Client: The target is an IS200/IS605 family transposase from Bacteroidota: MANTYTSLVVQTVFAVKYRSSMLDKAWRQELFGVIGNLINETDCKTYIVNGVSDHVHCLFGFKPVHCLSDVMQSVKSKSSKWLNETSYLQTRFEWQNGFSAFSYSHGQVEKVYRYIKNQEAHHQSQTFINEYRYMLQKYKVEYDQNYLFHPPLEDIQV

The starting minibinder is: SDIDRAMKIIAEAREIAGSPNVSLAGVDEKGVPIIVIPDASDETKEKVKEFAKKEGAKLIIAN

Predicted starting complex, target first:
């Protein structure tokens, strides 16, 4: 760990499986705090975790030793376990597989922080899928529009 | 800056709690910062609660 100095800041975004609106306002901030603490336990520096009923944004600094996929897998696995061990939901909770990540220079961090802080106001007029597609396009992340998310759960009728 | 103030609140709350497990979990409808700590001794919870009130933040205790 000697003499390594970095400014590595990312926003990660991940969603409830099937984009179900399962994150109730009565307890979602508790969950976001748990997620933030799980990120801190990986020796990353969490700035903010916020979101709405169907997805989460995390802003944090990380170190060159970290594998971002391993950090996010650990955080998602432990937070879903934590939520399933509460009585907040009547059904088993799962995150959607995968996540997106976007890196920022130091000068961009305040603006991204404010964007994440204001997630509830932002989503009064915009859906998650539109926000997500916009971010992928803005950051020039290639994606297959047909495979961004699992389709919503519905009765399967043959 | 707004993020700098938030991070100073978090850093001091961590010192009071004796734990790195303090996180900023967004804001309420009035823009009040929400900080989250894990369950702790009654003494620690009261100290962090007093600090949060002094700084104009809301405290949530997570199980």
């Amino acid at each position: 760990m000697a003499n390594t100095y970095t400014s590595l800041v990312v926003q990660t975004v991940f969603a409830v499986k099937y984009r179900s609106s399962m994150l109730d306002k009565a307890w979602r901030q508790e969950l976001f705090g748990v997620i933030g603490n799980l990120i801190n336990e990986t020796d990353c520096k969490t700035y903010i975790v916020n979101g709405v009923s169907d997805h989460v944004h995390c802003l944090f600094g990380f170190k060159p030793v970290h594998c971002l996929s391993d950090v996010m897998q650990s955080v998602k696995s432990k937070s879903s376990k934590w939520l399933n061990e509460t009585s907040y939901l009547q059904t088993r909770f799962e995150w959607q597989n995968g996540f997106s990540a976007f890196s920022y220079s130091h000068g961009q961090v305040e603006k991204v922080y404010r964007y994440i802080k204001n997630q509830e106001a932002h989503h009064q007029s915009q859906t998650f899928i539109n926000e997500y597609r916009y971010m992928l396009q803005k950051y020039k992340v290639e994606y297959d529009q047909n495979y961004l998310f699992h389709p919503p759960l519905e009765d399967i009728q043959v | 800056s707004d993020i700098d103030r938030a991070m100073k609140i978090i850093a001091e709350a961590r010192e009071i709690a004796g734990s790195p497990n303090v996180s900023l979990a967004g804001v309420d409808e009035k823009g009040v910062p929400i900080i989250v700590i894990p369950d702790a001794s009654d003494e620690t919870k009261e100290k962090v609660k007093e600090f949060a009130k002094k700084e104009g933040a809301k405290l949530i205790i997570a199980n």

Where does it sit?

Consultant: Against the target's helix from Gln29 to Glu41, its strand from Thr46 to Asn50, and another helix bearing Glu110, Tyr113, Arg114 and Lys117. Binder Leu24 and Gly26 pair backbones with target Val49. All structures and outcomes here are computed, with nothing measured in a lab.

Client: Take S23E. Binder Ser23 lies against target Gly33 and Gly36 and hydrogen-bonds to Asn37.

Consultant: Predicted binding is much weaker, and no reliable pose emerges. Glycines let a partner approach a helix closely, probably leaving too little room for glutamate.

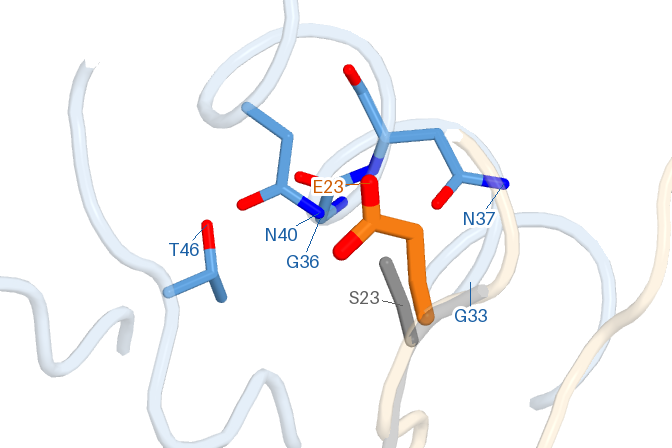
S23E overlaid on the starting pose near Gly33, Gly36 and Asn37, with the old side chain gray, the new one orange and target residues blue. Here and below, any dashes link polar atoms that lie close in one sampled model; the text follows the consensus of the predictions, so the two can differ.

Client: And V22N? This loop valine bonds through its backbone to target Asn37.

Consultant: The swap is predicted to destabilize the complex greatly, leaving the binder's placement uncertain. Asparagine could make the same backbone bond, so the contacts don't explain it. Perhaps valine helps shape the loop.

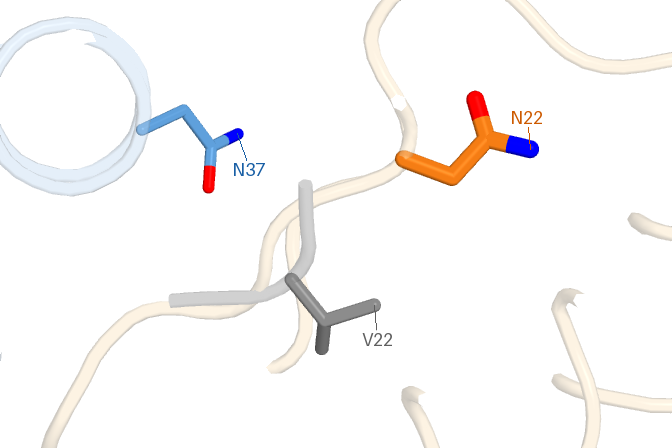
V22N overlaid on the starting pose beside target Asn37.

Client: What about A25E, where the binder's first strand rests on target Gln29 and Phe32?

Consultant: Predicted binding falls steeply, with no dependable pose. Glutamate may be too large here, or costly to bury beside an aromatic ring.

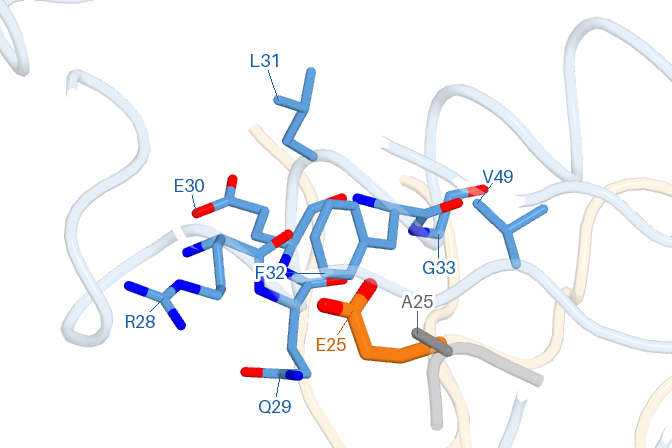
A25E overlaid on the starting pose near target Gln29 and Phe32.

Client: D2K reverses a charge. Binder Asp2 touches target Tyr113, forms salt bridges with Arg114 and Lys117, and bonds through its backbone to the like-charged Glu110.

Consultant: This mutant has far weaker predicted binding and no trustworthy placement. Facing two basic residues, lysine presumably turns attraction into repulsion.

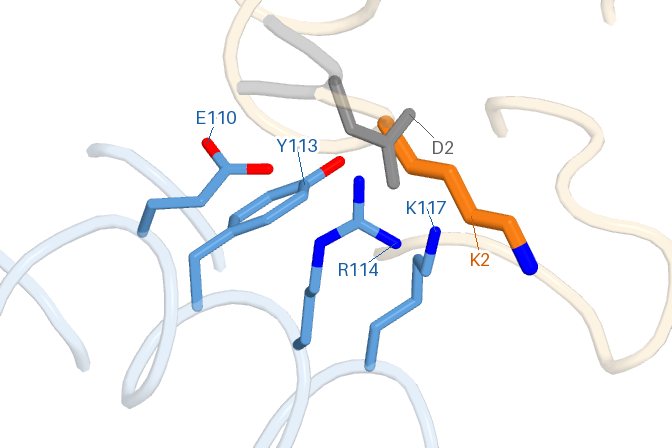
D2K overlaid on the starting pose among target Glu110, Tyr113, Arg114 and Lys117.

Client: How does A25L fare against target Gln29 and Phe32, alanine's partners?

Consultant: It is predicted to destabilize the complex severely, again without a credible pose. Leucine is uncharged and would ordinarily suit phenylalanine, so size looks like the problem.

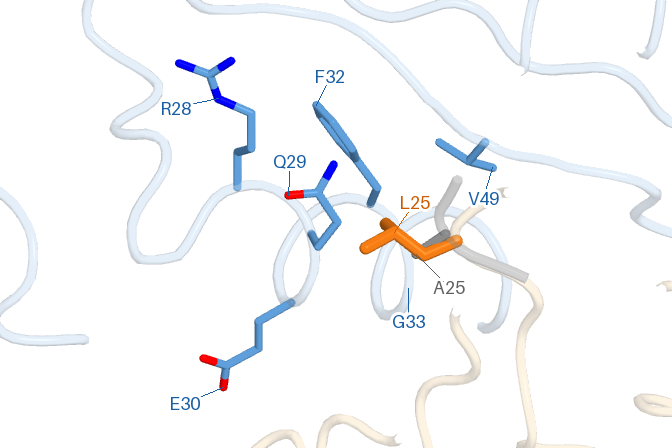
A25L overlaid on the starting pose near target Gln29 and Phe32.

Client: And P20N? The loop proline only grazes target Asn37 and Asn40.

Consultant: Predicted binding is stronger, so this mutant becomes the working design. Asn20 makes a backbone hydrogen bond to target Asn40. Removing proline's ring frees a backbone NH and loosens the loop, either of which may allow that bond.

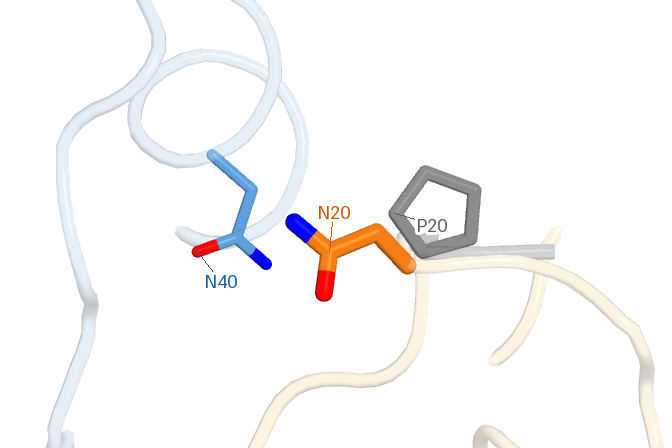
P20N beside target Asn40.

Client: What does A25R do to the working design? Alanine still meets target Gln29 and Phe32.

Consultant: A large drop in binding is predicted. With acidic, hydrophobic and basic replacements all faring alike, bulk is the likeliest cause, perhaps prying apart the neighboring strand pairing.

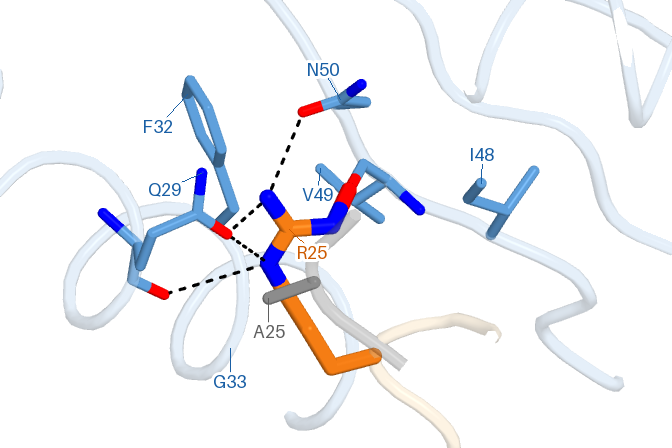
A25R near target Gln29, Phe32 and Val49.

Client: I34V shortens a residue in the binder's second strand that touches target Gln29.

Consultant: Predicted binding is essentially unchanged, so Ile34 stays. Valine keeps the contact, and the backbones of binder Ala25 and Val27 gain bonds to Gln29 without evident benefit. The extra carbon seems dispensable.

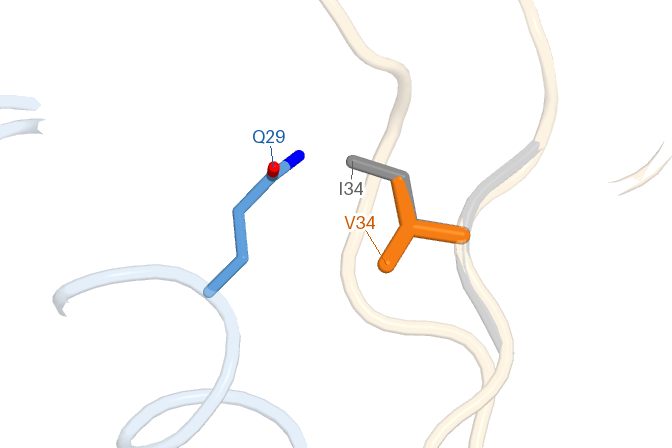
I34V beside target Gln29.

Client: What about A62Y? This alanine, in the binder's third strand, sits against target Glu30.

Consultant: The swap is predicted to stabilize the complex and joins Asn20 in the working design. Tyrosine keeps Glu30, reaches target Val34 and Trp82, and hydrogen-bonds to Asn37. Binder Val36 also gains a backbone bond to Asn37. The ring probably covers hydrophobic surface beyond alanine's reach.

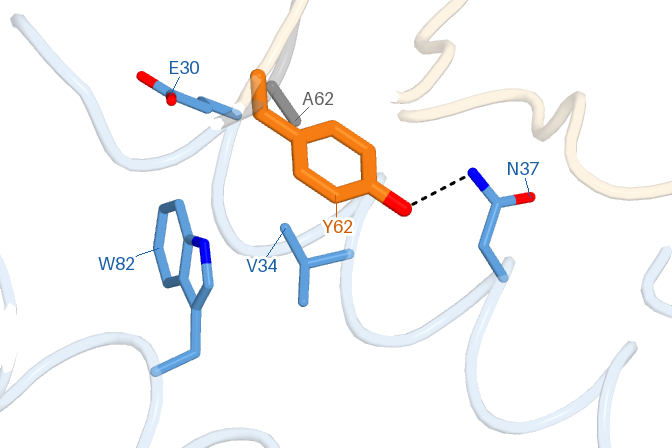
A62Y among target Glu30, Val34, Asn37 and Trp82.

Client: Suppose D2K is made in this background. Asp2 remains by target Glu110 and Tyr113, with a salt bridge to Lys117.

Consultant: Predicted binding is again far weaker. Lysine keeps the backbone bond to Glu110 but loses Tyr113 and puts positive charge near Lys117, supporting the repulsion idea. Elsewhere, binder Asn21 stops packing on target Glu41, and binder Val36 loses its Asn37 bond.

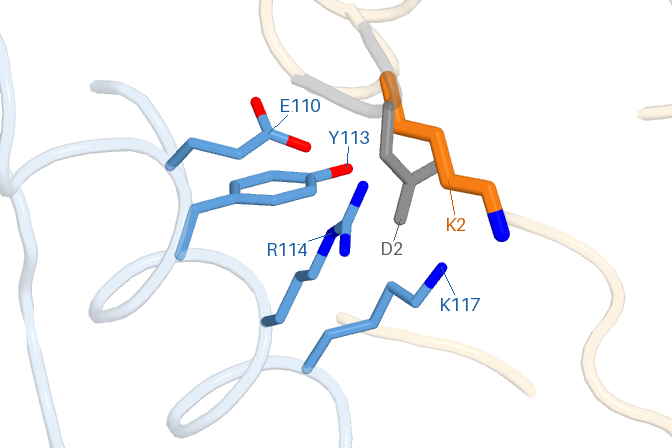
D2K among target Glu110, Tyr113, Arg114 and Lys117.

Client: And V27L, where the binder's first strand leans on target Lys117?

Consultant: That is predicted to destabilize the complex sharply. Leucine still touches Lys117, and binder Ala6 gains target Tyr113, but binder Gly26 loses its backbone pairing with target Val49. The Asn21 packing and Val36 bond go too. Valine, being branched near the backbone, favors strands and may keep this one aligned.

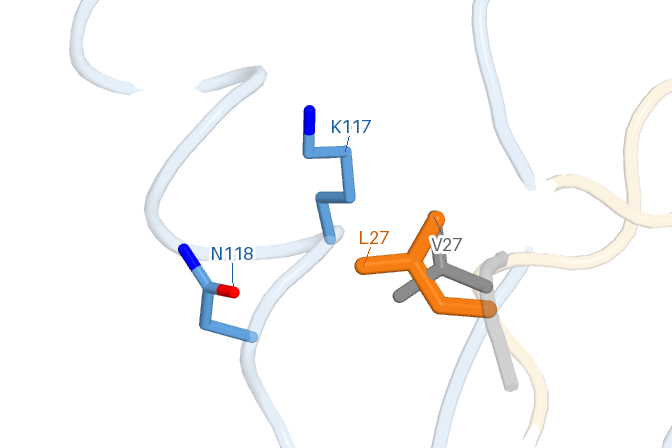
V27L near target Lys117 and Asn118.

Client: R14K alters the binder's first helix, where arginine just brushes target Asn40 and Thr46.

Consultant: Binding is predicted to stay about level, and Arg14 remains. Lysine skims Asn40, while binder Asn20 adds a bond to that residue's backbone. So peripheral a position can apparently take either basic side chain.

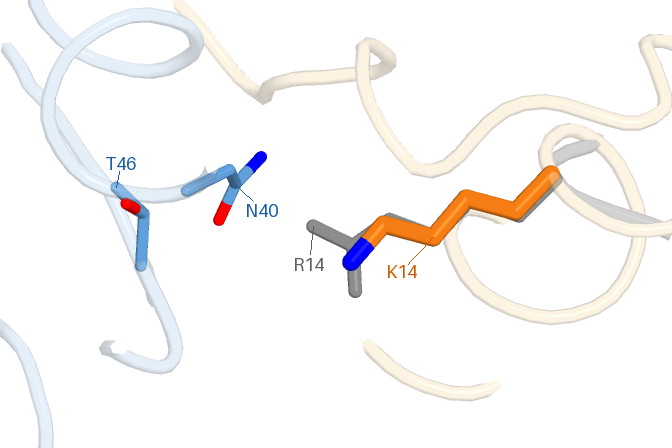
R14K near target Asn40 and Thr46.

Client: How about I3V? Binder Ile3 nestles against target Tyr47, Glu110 and Tyr113, with a backbone bond to Glu110.

Consultant: There is no real change in predicted binding, so the working design keeps isoleucine. Valine retains those contacts and adds target Val109, while binder Ala6 meets Tyr113. Slightly closer packing may offset the smaller side chain.

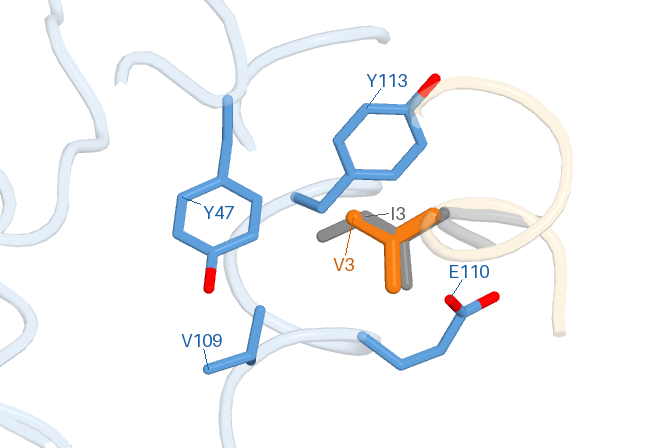
I3V among target Tyr47, Val109, Glu110 and Tyr113.

Client: And Y62Q? Binder Tyr62 covers target Glu30, Val34 and Trp82 and bonds to Asn37.

Consultant: Predicted binding is weaker, so tyrosine stays. Glutamine holds only Val34, and binder Val36 loses its Asn37 bond, though binder Asn63 gains a backbone bond to Glu30. Together with alanine, this suggests the broad ring matters more than length or polarity alone.

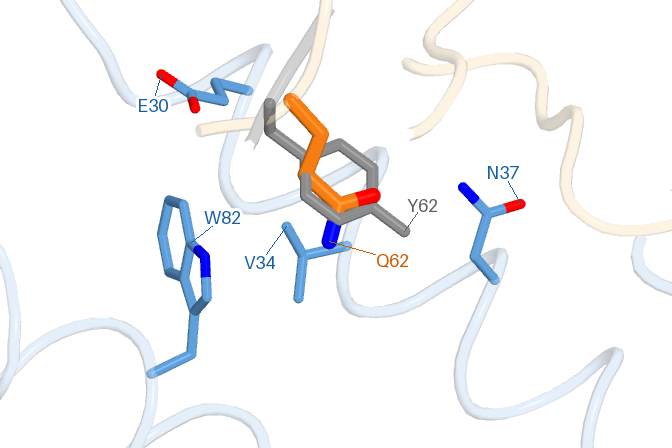
Y62Q among target Glu30, Val34, Asn37 and Trp82.

Client: What happens with N21H? The loop asparagine touches target Asn37 and Glu41, hydrogen-bonding to both, to Asn37 through its backbone.

Consultant: The swap is predicted to destabilize the complex. Histidine preserves all those contacts, and only binder Val36's bond to Asn37 disappears, so the contacts offer little explanation.

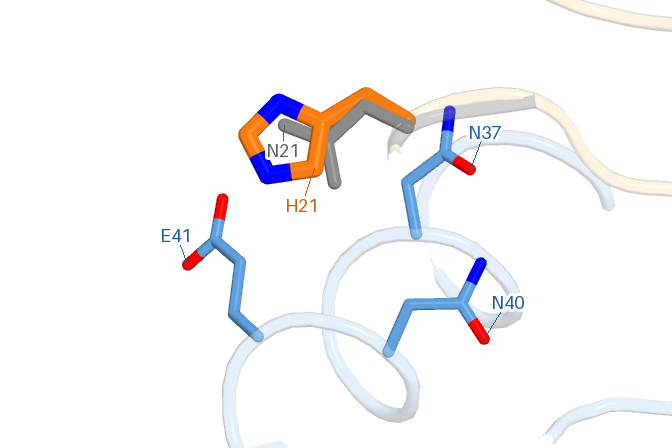
N21H near target Asn37, Asn40 and Glu41.

Client: And S23Q? Binder Ser23 now bonds to target Gly33's backbone and rests on Gly36.

Consultant: Predicted binding is much weaker. Glutamine keeps Gly36, reaches target Thr46 and bonds to Asn40, but gives up Gly33. Binder Asn20 loses its Asn40 bond, Asn21 its packing on Glu41, and Leu24 its contact with Ile48. New contacts, including a salt bridge from binder Glu29 to target Lys25, don't compensate. Glutamine is neutral, so crowding probably explains the glutamate result too.

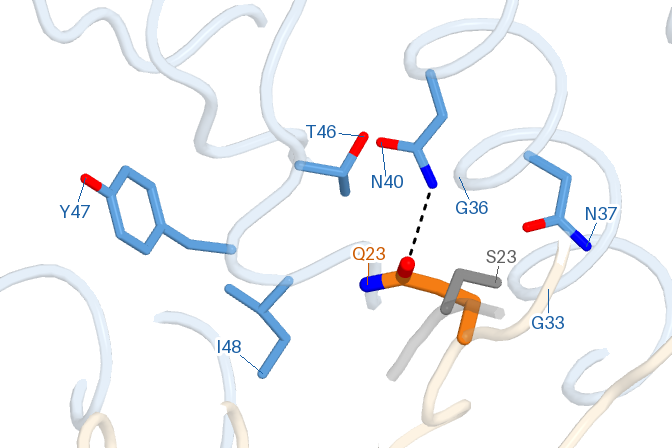
S23Q near target Gly33, Gly36, Asn40 and Thr46.

Client: Which design comes out best overall?

Consultant: The P20N/A62Y mutant, with a confidently modelled interface and far stronger predicted binding than the start: SDIDRAMKIIAEAREIAGSNNVSLAGVDEKGVPIIVIPDASDETKEKVKEFAKKEGAKLIIYN

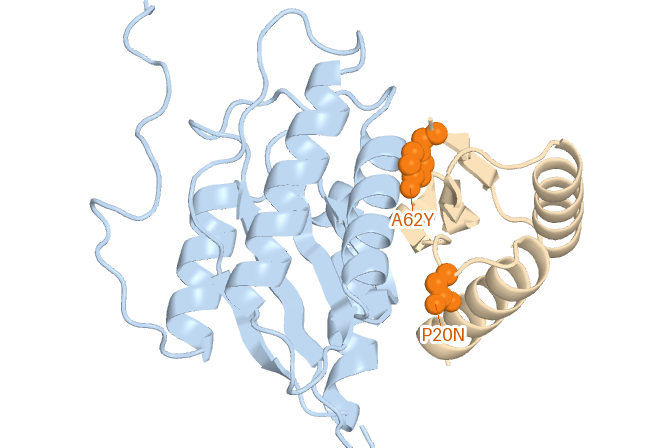
The whole final complex, with the target pale blue, the binder pale orange and the P20N/A62Y side chains as orange spheres.

Client: So what does this target want from a binder?

Consultant: The predictions favor a close-fitting strand, with binder Leu24 and Gly26 paired to target Val49, small Ser23 and Ala25 against the target's helix, and valine at 27. In the preceding loop they favor Asn20, Asn21 and Val22, whose backbones bond to target Asn40 or Asn37. Binder position 2 prefers aspartate near target Lys117, position 3 a branched hydrophobic residue against target Tyr47 and Tyr113, and position 62 tyrosine reaching target Val34 and Trp82. Positions 3, 14 and 34 tolerate the conservative swaps tried.

The predictions argue against bulk at binder positions 23 and 25, positive charge at 2, proline at 20, histidine at 21, asparagine at 22, leucine at 27 and giving up the ring at 62.